Side-chain requirements of a minibinder for malonyl CoA-acyl carrier protein transacylase

Malonyl CoA-acyl carrier protein transacylase, here from Pseudomonadota, loads malonyl groups onto acyl carrier protein for fatty acid synthesis.

Target sequence: MQAMIFPGQGAQKAGMGGELFDLPDYAAIEAQADALLGYSLRDACQDAHKLADTRYTQPCLYMVNALHGLRALREGAAPAFLAGHSLGEYNALHAAGAFDLMTGLRLVQRRGELMAQASGGAMAAVLGLEAGRIIELMMANGLDAVDIGNYNAPTQTVVSGPRDEIERALPLFEAAGAGACVRLAVSGAFHSRMMHEAARAYAGFLDGFAFSPLRLPVMSNVTGTFYPAQAPSAVIASLLVRQIVRPVLWVKCVQGLLRSGATSFVEAGPGNVLTRLVAQIRAAAPADERAAVT

The site combines a hydrophobic patch on the target's strands with neighbouring loops and polar helical residues. The binder is a helical protein of 81 residues.

Starting binder sequence: MEEIRRALRRDLKHVIGRHFYLAAQHGNDEVLDGNLSPENPIAREMLEFAEDVIDEHPEVSREEARRMQRQVEEQVQRLFQ

Predicted complex (target, then binder):
Amino acid sequence: MQAMIFPGQGAQKAGMGGELFDLPDYAAIEAQADALLGYSLRDACQDAHKLADTRYTQPCLYMVNALHGLRALREGAAPAFLAGHSLGEYNALHAAGAFDLMTGLRLVQRRGELMAQASGGAMAAVLGLEAGRIIELMMANGLDAVDIGNYNAPTQTVVSGPRDEIERALPLFEAAGAGACVRLAVSGAFHSRMMHEAARAYAGFLDGFAFSPLRLPVMSNVTGTFYPAQAPSAVIASLLVRQIVRPVLWVKCVQGLLRSGATSFVEAGPGNVLTRLVAQIRAAAPADERAAVT
Amino acid sequence: MEEIRRALRRDLKHVIGRHFYLAAQHGNDEVLDGNLSPENPIAREMLEFAEDVIDEHPEVSREEARRMQRQVEEQVQRLFQ
């Protein structure tokens, strides 16, 4: 069975979308999308400076991902499962019928606006250590204000928190044997307790929306498991609010897809970052789990 | 001198790790596969910053520093396999 997966922030690059913006499906909504956003989405996707700003990143990547997904479906993709990484979960929910394309654009526009308002935060990818070791080091060294923002692969974990605490942490991870620590070019400490105000405001915003039942299974980044069958609108809203302050459980999401019978993955978005993470998660799986997917 | 070599290796890891991570984000398989051509913009920037790092540690010979750079490149590349 096939899983369609949608990338999040980091996958954006100037030039993304390309000929996808010439699809009739986009032509039908381009004026409406631009009116909603207050700028040309097509032009923003060509502008590296705007794409570095999460206020533009989130709407732009959401739409480009959606167009990638549409093209894949027209070319014969037949996903049995859906998942997205952070922002990309909105694409998965849209593909499952929770909301229409333009509603999703409104959702991620507001998400980007609120997340951009936080200050004083940083994020860093820690490569070559397991998450359990990272957590032990943070506990042992009084890094109580630092959160795990992402569990991306067995040896790729993102930490998120106050800038001075992140800067203090990186040498400790390096001394413990991290192969590399990469400071991320982001405006805030996404997926951390520092997003509390953004999440509270977003909860208020979501009160104005009603989400439809899912037509396909979708992985929740918050739980690392599927959304409940026939998930009530309030459950969908609650998980989207919690996602802003909670770690993205990508390893667990992918492991759940594999255990459910996913044998192939289609990445709907720019680049192949999730495809590479899936390969790492698959390679680290116990042999009986790899065999069970077949 | 050991401390100086350790600092150089750490600084090279920072530059190289950053650029391999950027390559992964952008789907730049050429860089991720270890093909570090100056014609590739990500590889070019990485090589320029690595040169700056080496220049900041003149106590280490350029021959030794470039050998260390190649070792770090291989180490970091494996993290993306």

At the outset, the binder's first helix sets His14 against target Glu174, Tyr21 against the strands, and Gln25 and His26 against the target loop bearing Gly10 and Lys13. Its second helix brings Asp29, Leu32 and Asp33 to target Arg276, and its fourth brings Leu79 and Phe80 to target Leu127.

All structures and effects on binding are computed predictions, not measurements. Each step modifies the best design so far, called the template, and is compared with it.

The first step changes binder His14 to Asn and Tyr21 to Gln, and predicted binding drops. In the template, His14 lies against target Glu174 and hydrogen-bonds to it, while the Tyr21 ring covers target Ala125, Val182 and Leu184. The variant cannot be placed reliably on the target. Smaller amides plausibly fill these sites poorly, though the two effects cannot be separated.

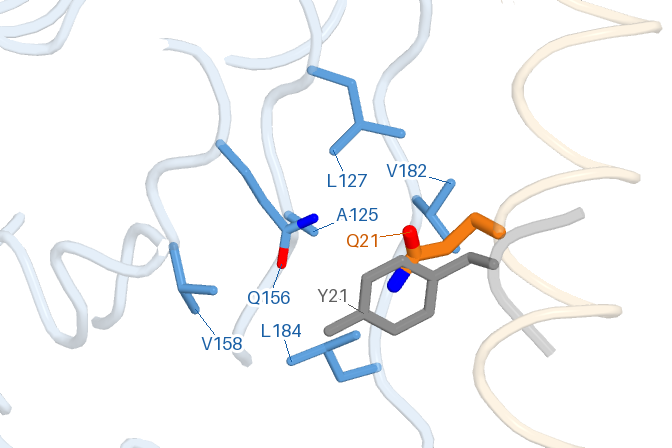
Binder Tyr21 to Gln, with the old side chain gray, the new one orange, and target residues, including Ala125, Val182 and Leu184, blue. The close-ups each come from a single predicted structure, whose polar contacts are dashed; the text follows the consensus of the predictions, so the two can differ.

Changing binder Tyr21 to Glu registers as a fall in predicted affinity. No dependable bound arrangement emerges. The likely difficulty is that a carboxylate is costly to strip of water and finds no compensating partner among the nonpolar side chains that the ring covers.

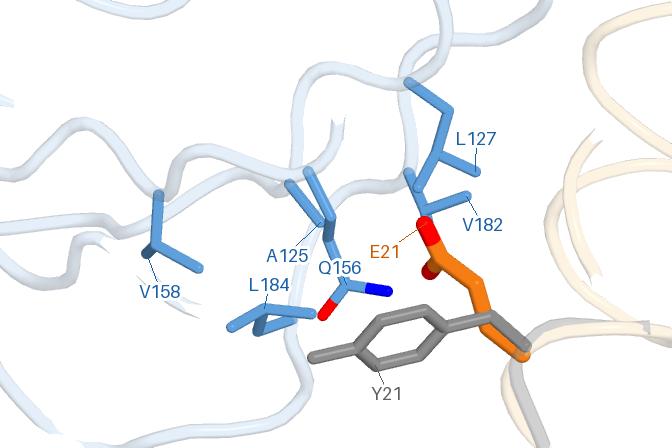
Binder Tyr21 to Glu, overlaid on the template's pose, near target Ala125, Val182 and Leu184.

After the substitutions His14 to Leu and Leu79 to Ile, the binder is predicted to hold the target more loosely than the template does. Leucine cannot reproduce the side-chain hydrogen bond to target Glu174, and isoleucine branches closer to the backbone, which may spoil the fit of position 79 against target Leu127 and Gly179. Either could contribute, but the variant's placement is too uncertain to tell.

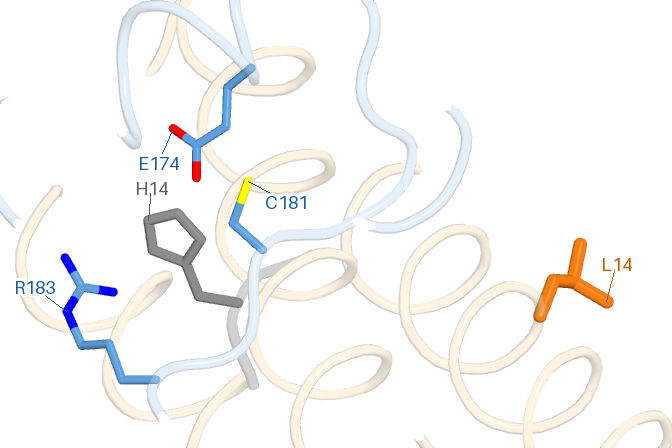
Binder His14 to Leu, overlaid on the template's pose, near target Glu174, Cys181 and Arg183.

The form with binder Tyr21 changed to Val and Gln25 to Asn performs worse than the template in the prediction. Its contacts are unresolved. Both new side chains are shorter, so they may fall short of the target's hydrophobic patch and Gly10, respectively.

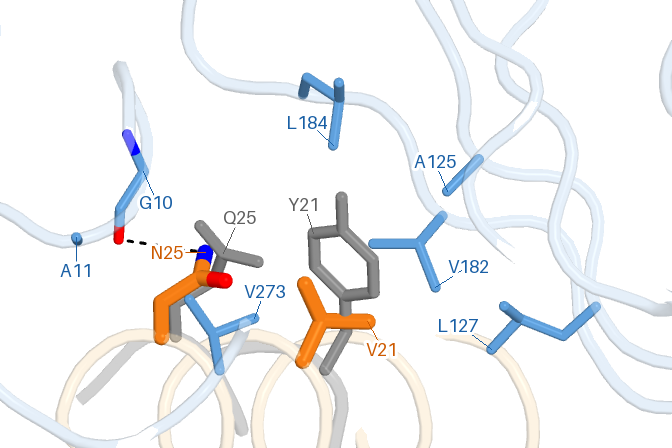
Binder Tyr21 to Val and Gln25 to Asn, with target residues including Gly10, Ala125, Val182 and Leu184.

If binder Arg18 is changed to Ala and His26 to Gln, the template is outperformed in modelled binding. Position 18 only grazes target Val182 before and after. Gln26 keeps the backbone hydrogen bond to target Lys13, although it rests less closely on that residue in this model. These contacts do not explain the gain, and neither substitution can be credited alone. Both pass into the new template.

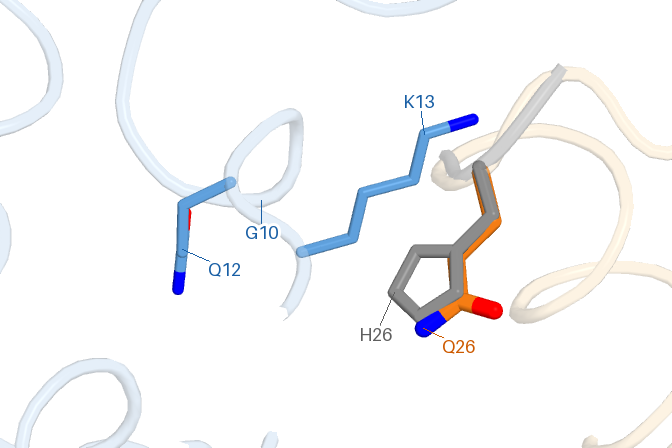
Binder His26 to Gln, beside target Gly10, Gln12 and Lys13.

Changing Tyr21 to Val on its own is expected to leave a far weaker binder. The ring's contact with target Ala125, Val182 and Leu184 gives way to an uncertain placement. Since valine is nonpolar, hydrophobicity alone appears insufficient, and the patch probably needs the reach and breadth of a larger side chain.

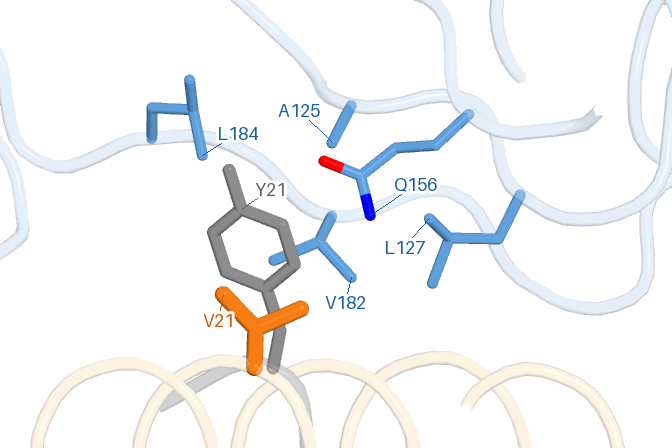
Binder Tyr21 to Val, near target Ala125, Val182 and Leu184.

The next step changes binder Glu74 to Arg, and predicted binding rises sharply. Neither residue, on the fourth helix, makes a persistent target contact, but the binder's terminal Gln81 gains a backbone hydrogen bond to target Gln280. The charge reversal may act indirectly, by altering overall electrostatics or settling the end of the helix. This variant becomes the template.

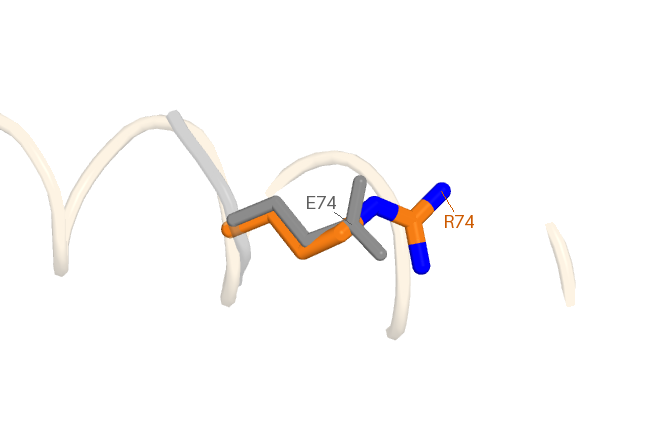
Binder Glu74 to Arg, with no target residue close enough to draw.

Changing binder Gln26 to Leu registers as a large fall in computed affinity. In this comparison both residues lie against target Lys13 and make the backbone hydrogen bond to it, so local contacts offer no explanation. Elsewhere, the bond from binder Gln81 to target Gln280 disappears. A polar side chain may better suit the surroundings of the lysine.

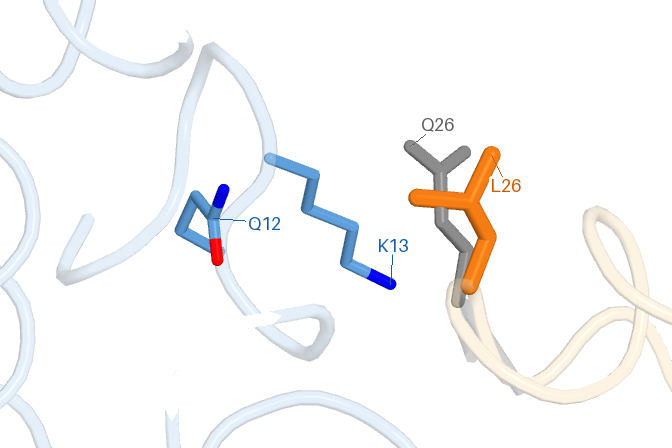
Binder Gln26 to Leu, beside target Gln12 and Lys13.

After the substitution Gly27 to Ser, the binder is modelled as holding the target much more loosely. This loop glycine only brushes target Gly271 and Asn272, whereas serine hydrogen-bonds to both the backbone and side chain of Asn272. However, binder Asp29 loses its hydrogen bond to that same residue, Asp33 its salt bridge to target Arg276, and Gln81 its bond to target Gln280. The new bonds seem to come at the price of displacing the wider interface.

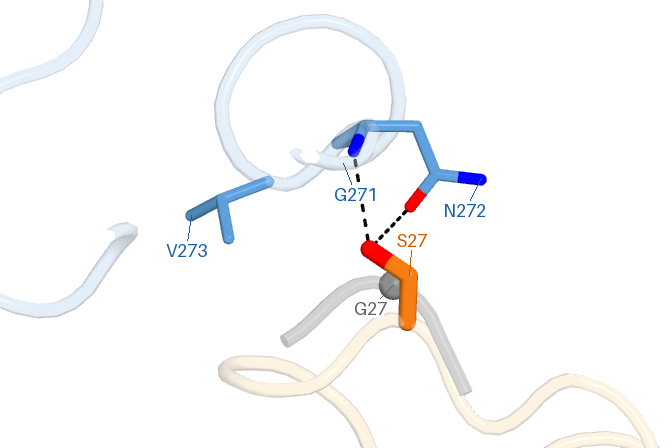
Binder Gly27 to Ser, beside target Gly271, Asn272 and Val273.

The form with the binder's own Lys13 changed to Arg is predicted to perform on a par with the template. Lysine, on the first helix, scarcely reaches target Gly179, while arginine rests on Gly179 and Ala180. Binder Leu79 also gains a backbone hydrogen bond to target Gln280. The added contact brings no evident benefit, and lysine stays.

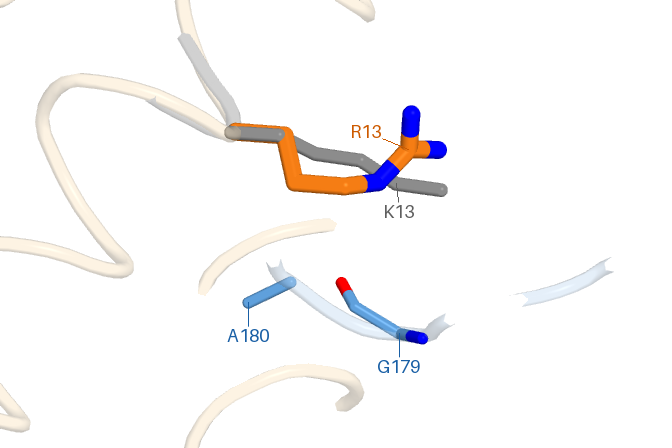
Binder Lys13 to Arg, beside target Gly179 and Ala180.

If binder Asp29 and Asp33 are both changed to Asn, the template remains the better predicted binder. Both aspartates form salt bridges with target Arg276. Asn29 still hydrogen-bonds to target Asn272 and also bonds to Arg276, but Asn33 hardly meets the arginine. A new bond from binder Gln25 to the backbone of target Gly10 does not make up the difference, which suggests that negative charge on the second helix matters.

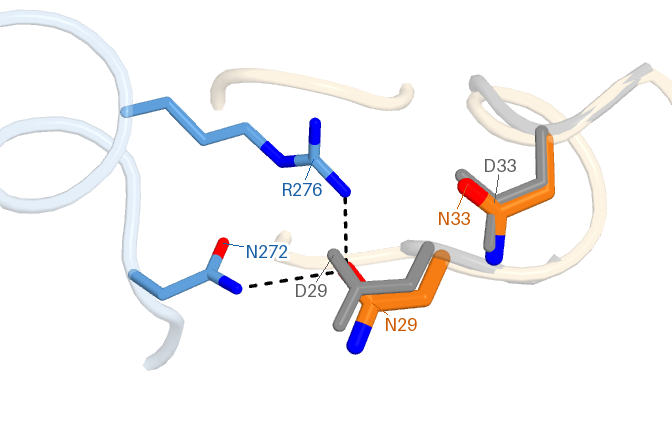
Binder Asp29 to Asn and Asp33 to Asn, with target Asn272 and Arg276.

Changing Gln81 to Ile is expected to leave a much weaker binder. The backbone hydrogen bond to target Gln280 dwindles to a glancing contact. Isoleucine has the same backbone atoms, so its branched, nonpolar side chain presumably alters how the chain end lies.

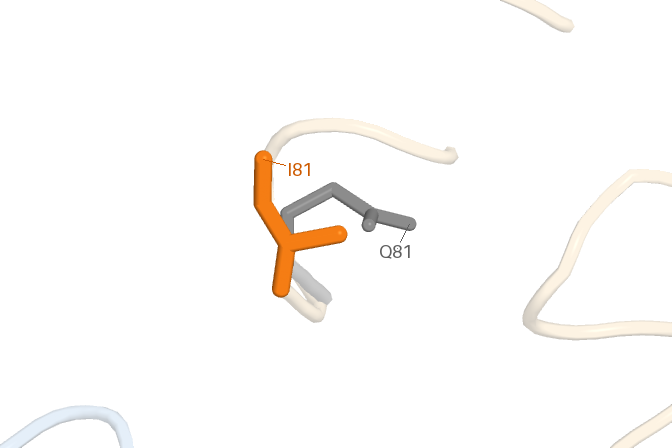
Binder Gln81 to Ile, with no target residue near enough to be shown.

Another step changes binder Gly17 to Gln, and modelled binding drops steeply. Glycine, on the first helix, makes only light contact with target Ala180 and Val182. Glutamine presses on both and hydrogen-bonds to the backbone of target Cys181, while binder Lys13 bonds to the backbone of target Gly179. Yet binder His14 loses its bond to target Glu174, Asp33 its bridge to target Arg276, and Leu79 its contact with target Leu127. The added bulk probably wedges the binder out of position.

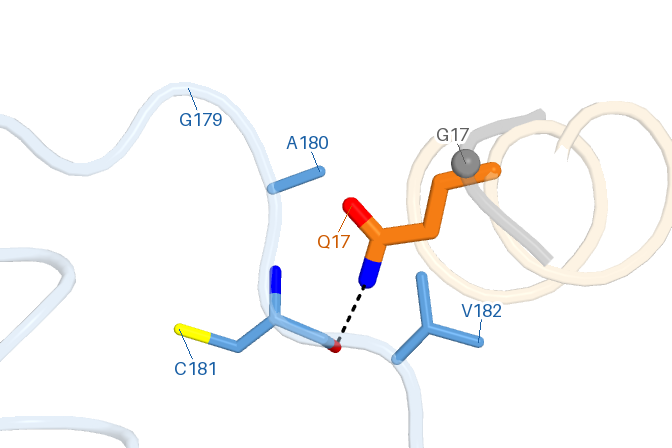
Binder Gly17 to Gln, beside target Gly179, Ala180, Cys181 and Val182.

Changing binder Gln25 to Ile registers as a large loss of predicted affinity. Glutamine lies against target Gly10, whereas the variant has no well-defined bound position. A glycine-bearing loop exposes polar backbone, which may accommodate a long, flexible amide better than a branched hydrocarbon.

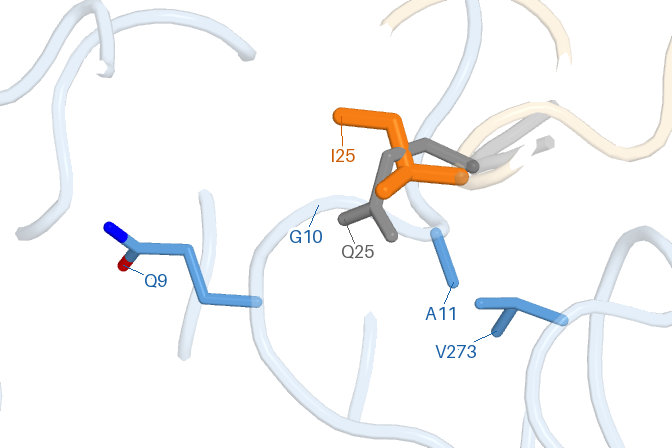
Binder Gln25 to Ile, near target Gln9, Gly10, Ala11 and Val273.

After the substitution Phe49 to Gln, the binder is predicted to hold the target more tightly than the template does. This position on the third helix has no lasting target contact in either form. Binder Leu79 gains a backbone hydrogen bond to target Gln280, but the same bond accompanies Lys13 to Arg without benefit, so the cause remains unclear. Gln49 joins the template.

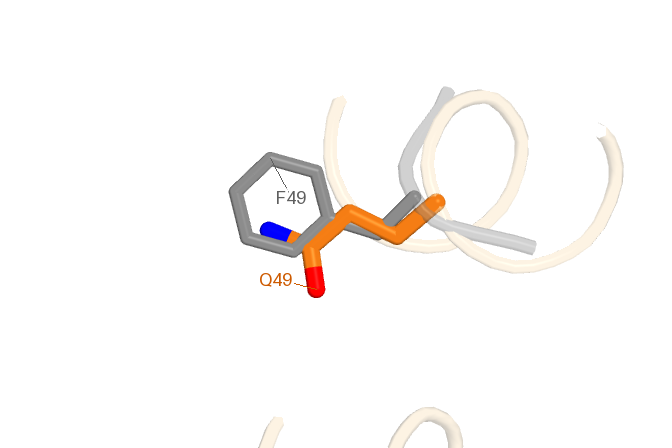
Binder Phe49 to Gln, with no target residue within drawing range.

The form with binder Tyr21 changed to Phe and Leu79 to Asn performs far worse in the prediction. No trustworthy complex results. Phenylalanine keeps the ring but lacks the hydroxyl, and asparagine puts a polar group where leucine meets target Leu127 and Gly179. Losing that nonpolar contact is a plausible cause, but a role for the hydroxyl cannot be excluded.

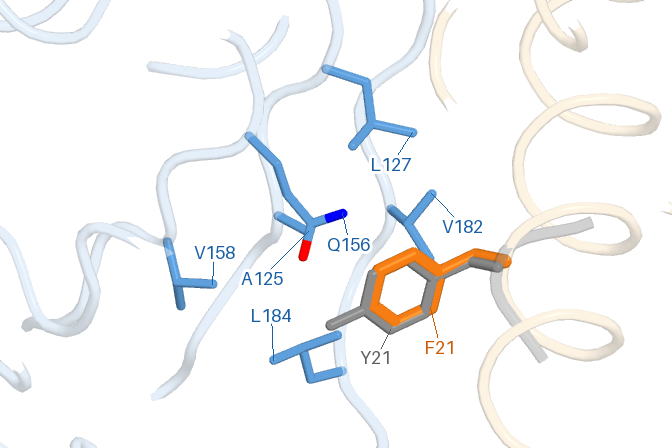
Binder Tyr21 to Phe, near target Ala125, Gln156, Val182 and Leu184.

If binder Gly17 is changed to Ile and Gln26 to Trp, the template remains by far the better modelled binder. The variant's contacts cannot be assigned with confidence. Both substitutions add bulk, which may crowd target Ala180 and Val182 at one position and target Lys13 at the other.

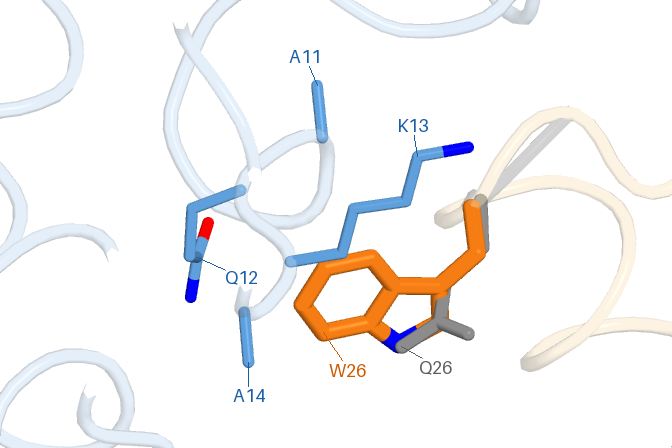
Binder Gln26 to Trp, overlaid on the template's pose, near target Ala11, Gln12, Lys13 and Ala14.

The best design of the series carries Arg18 to Ala, His26 to Gln, Phe49 to Gln and Glu74 to Arg. It ranks far above the start in predicted binding, and its interface is modelled with confidence.

Final binder sequence: MEEIRRALRRDLKHVIGAHFYLAAQQGNDEVLDGNLSPENPIAREMLEQAEDVIDEHPEVSREEARRMQRQVERQVQRLFQ

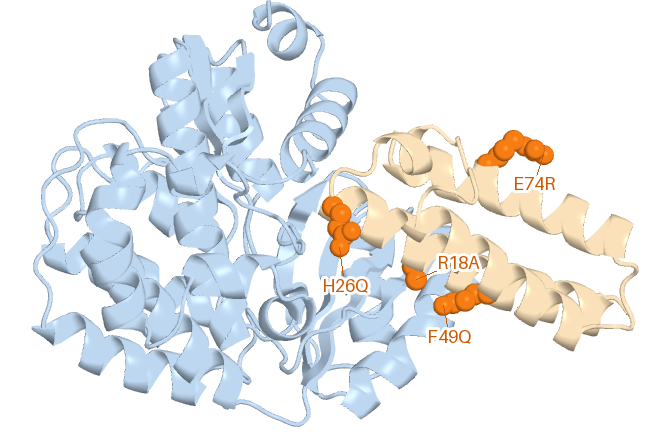
The final complex, with the target pale blue, the binder pale orange, and side chains that differ from the start as orange spheres.

For this target, the predictions favor a binder with tyrosine at position 21 over target Ala125, Val182 and Leu184, glutamines at 25 and 26 along the target loop bearing Gly10 and Lys13, and carboxylates at 29 and 33, tested only together, facing target Arg276. Binder His14 at target Glu174 and Leu79 at target Leu127 appear worth keeping, although neither is varied alone, and Leu32 and Phe80 supply nonpolar contacts that remain untested. Binder Gln81 is favored at target Gln280, as are Arg74 and Gln49 away from direct contact.

The predictions disfavor small or acidic residues at binder position 21, branched nonpolar ones at 25, 26 and 81, and the side chains tried in place of Gly17 and Gly27, where new local contacts can cost established ones across the interface.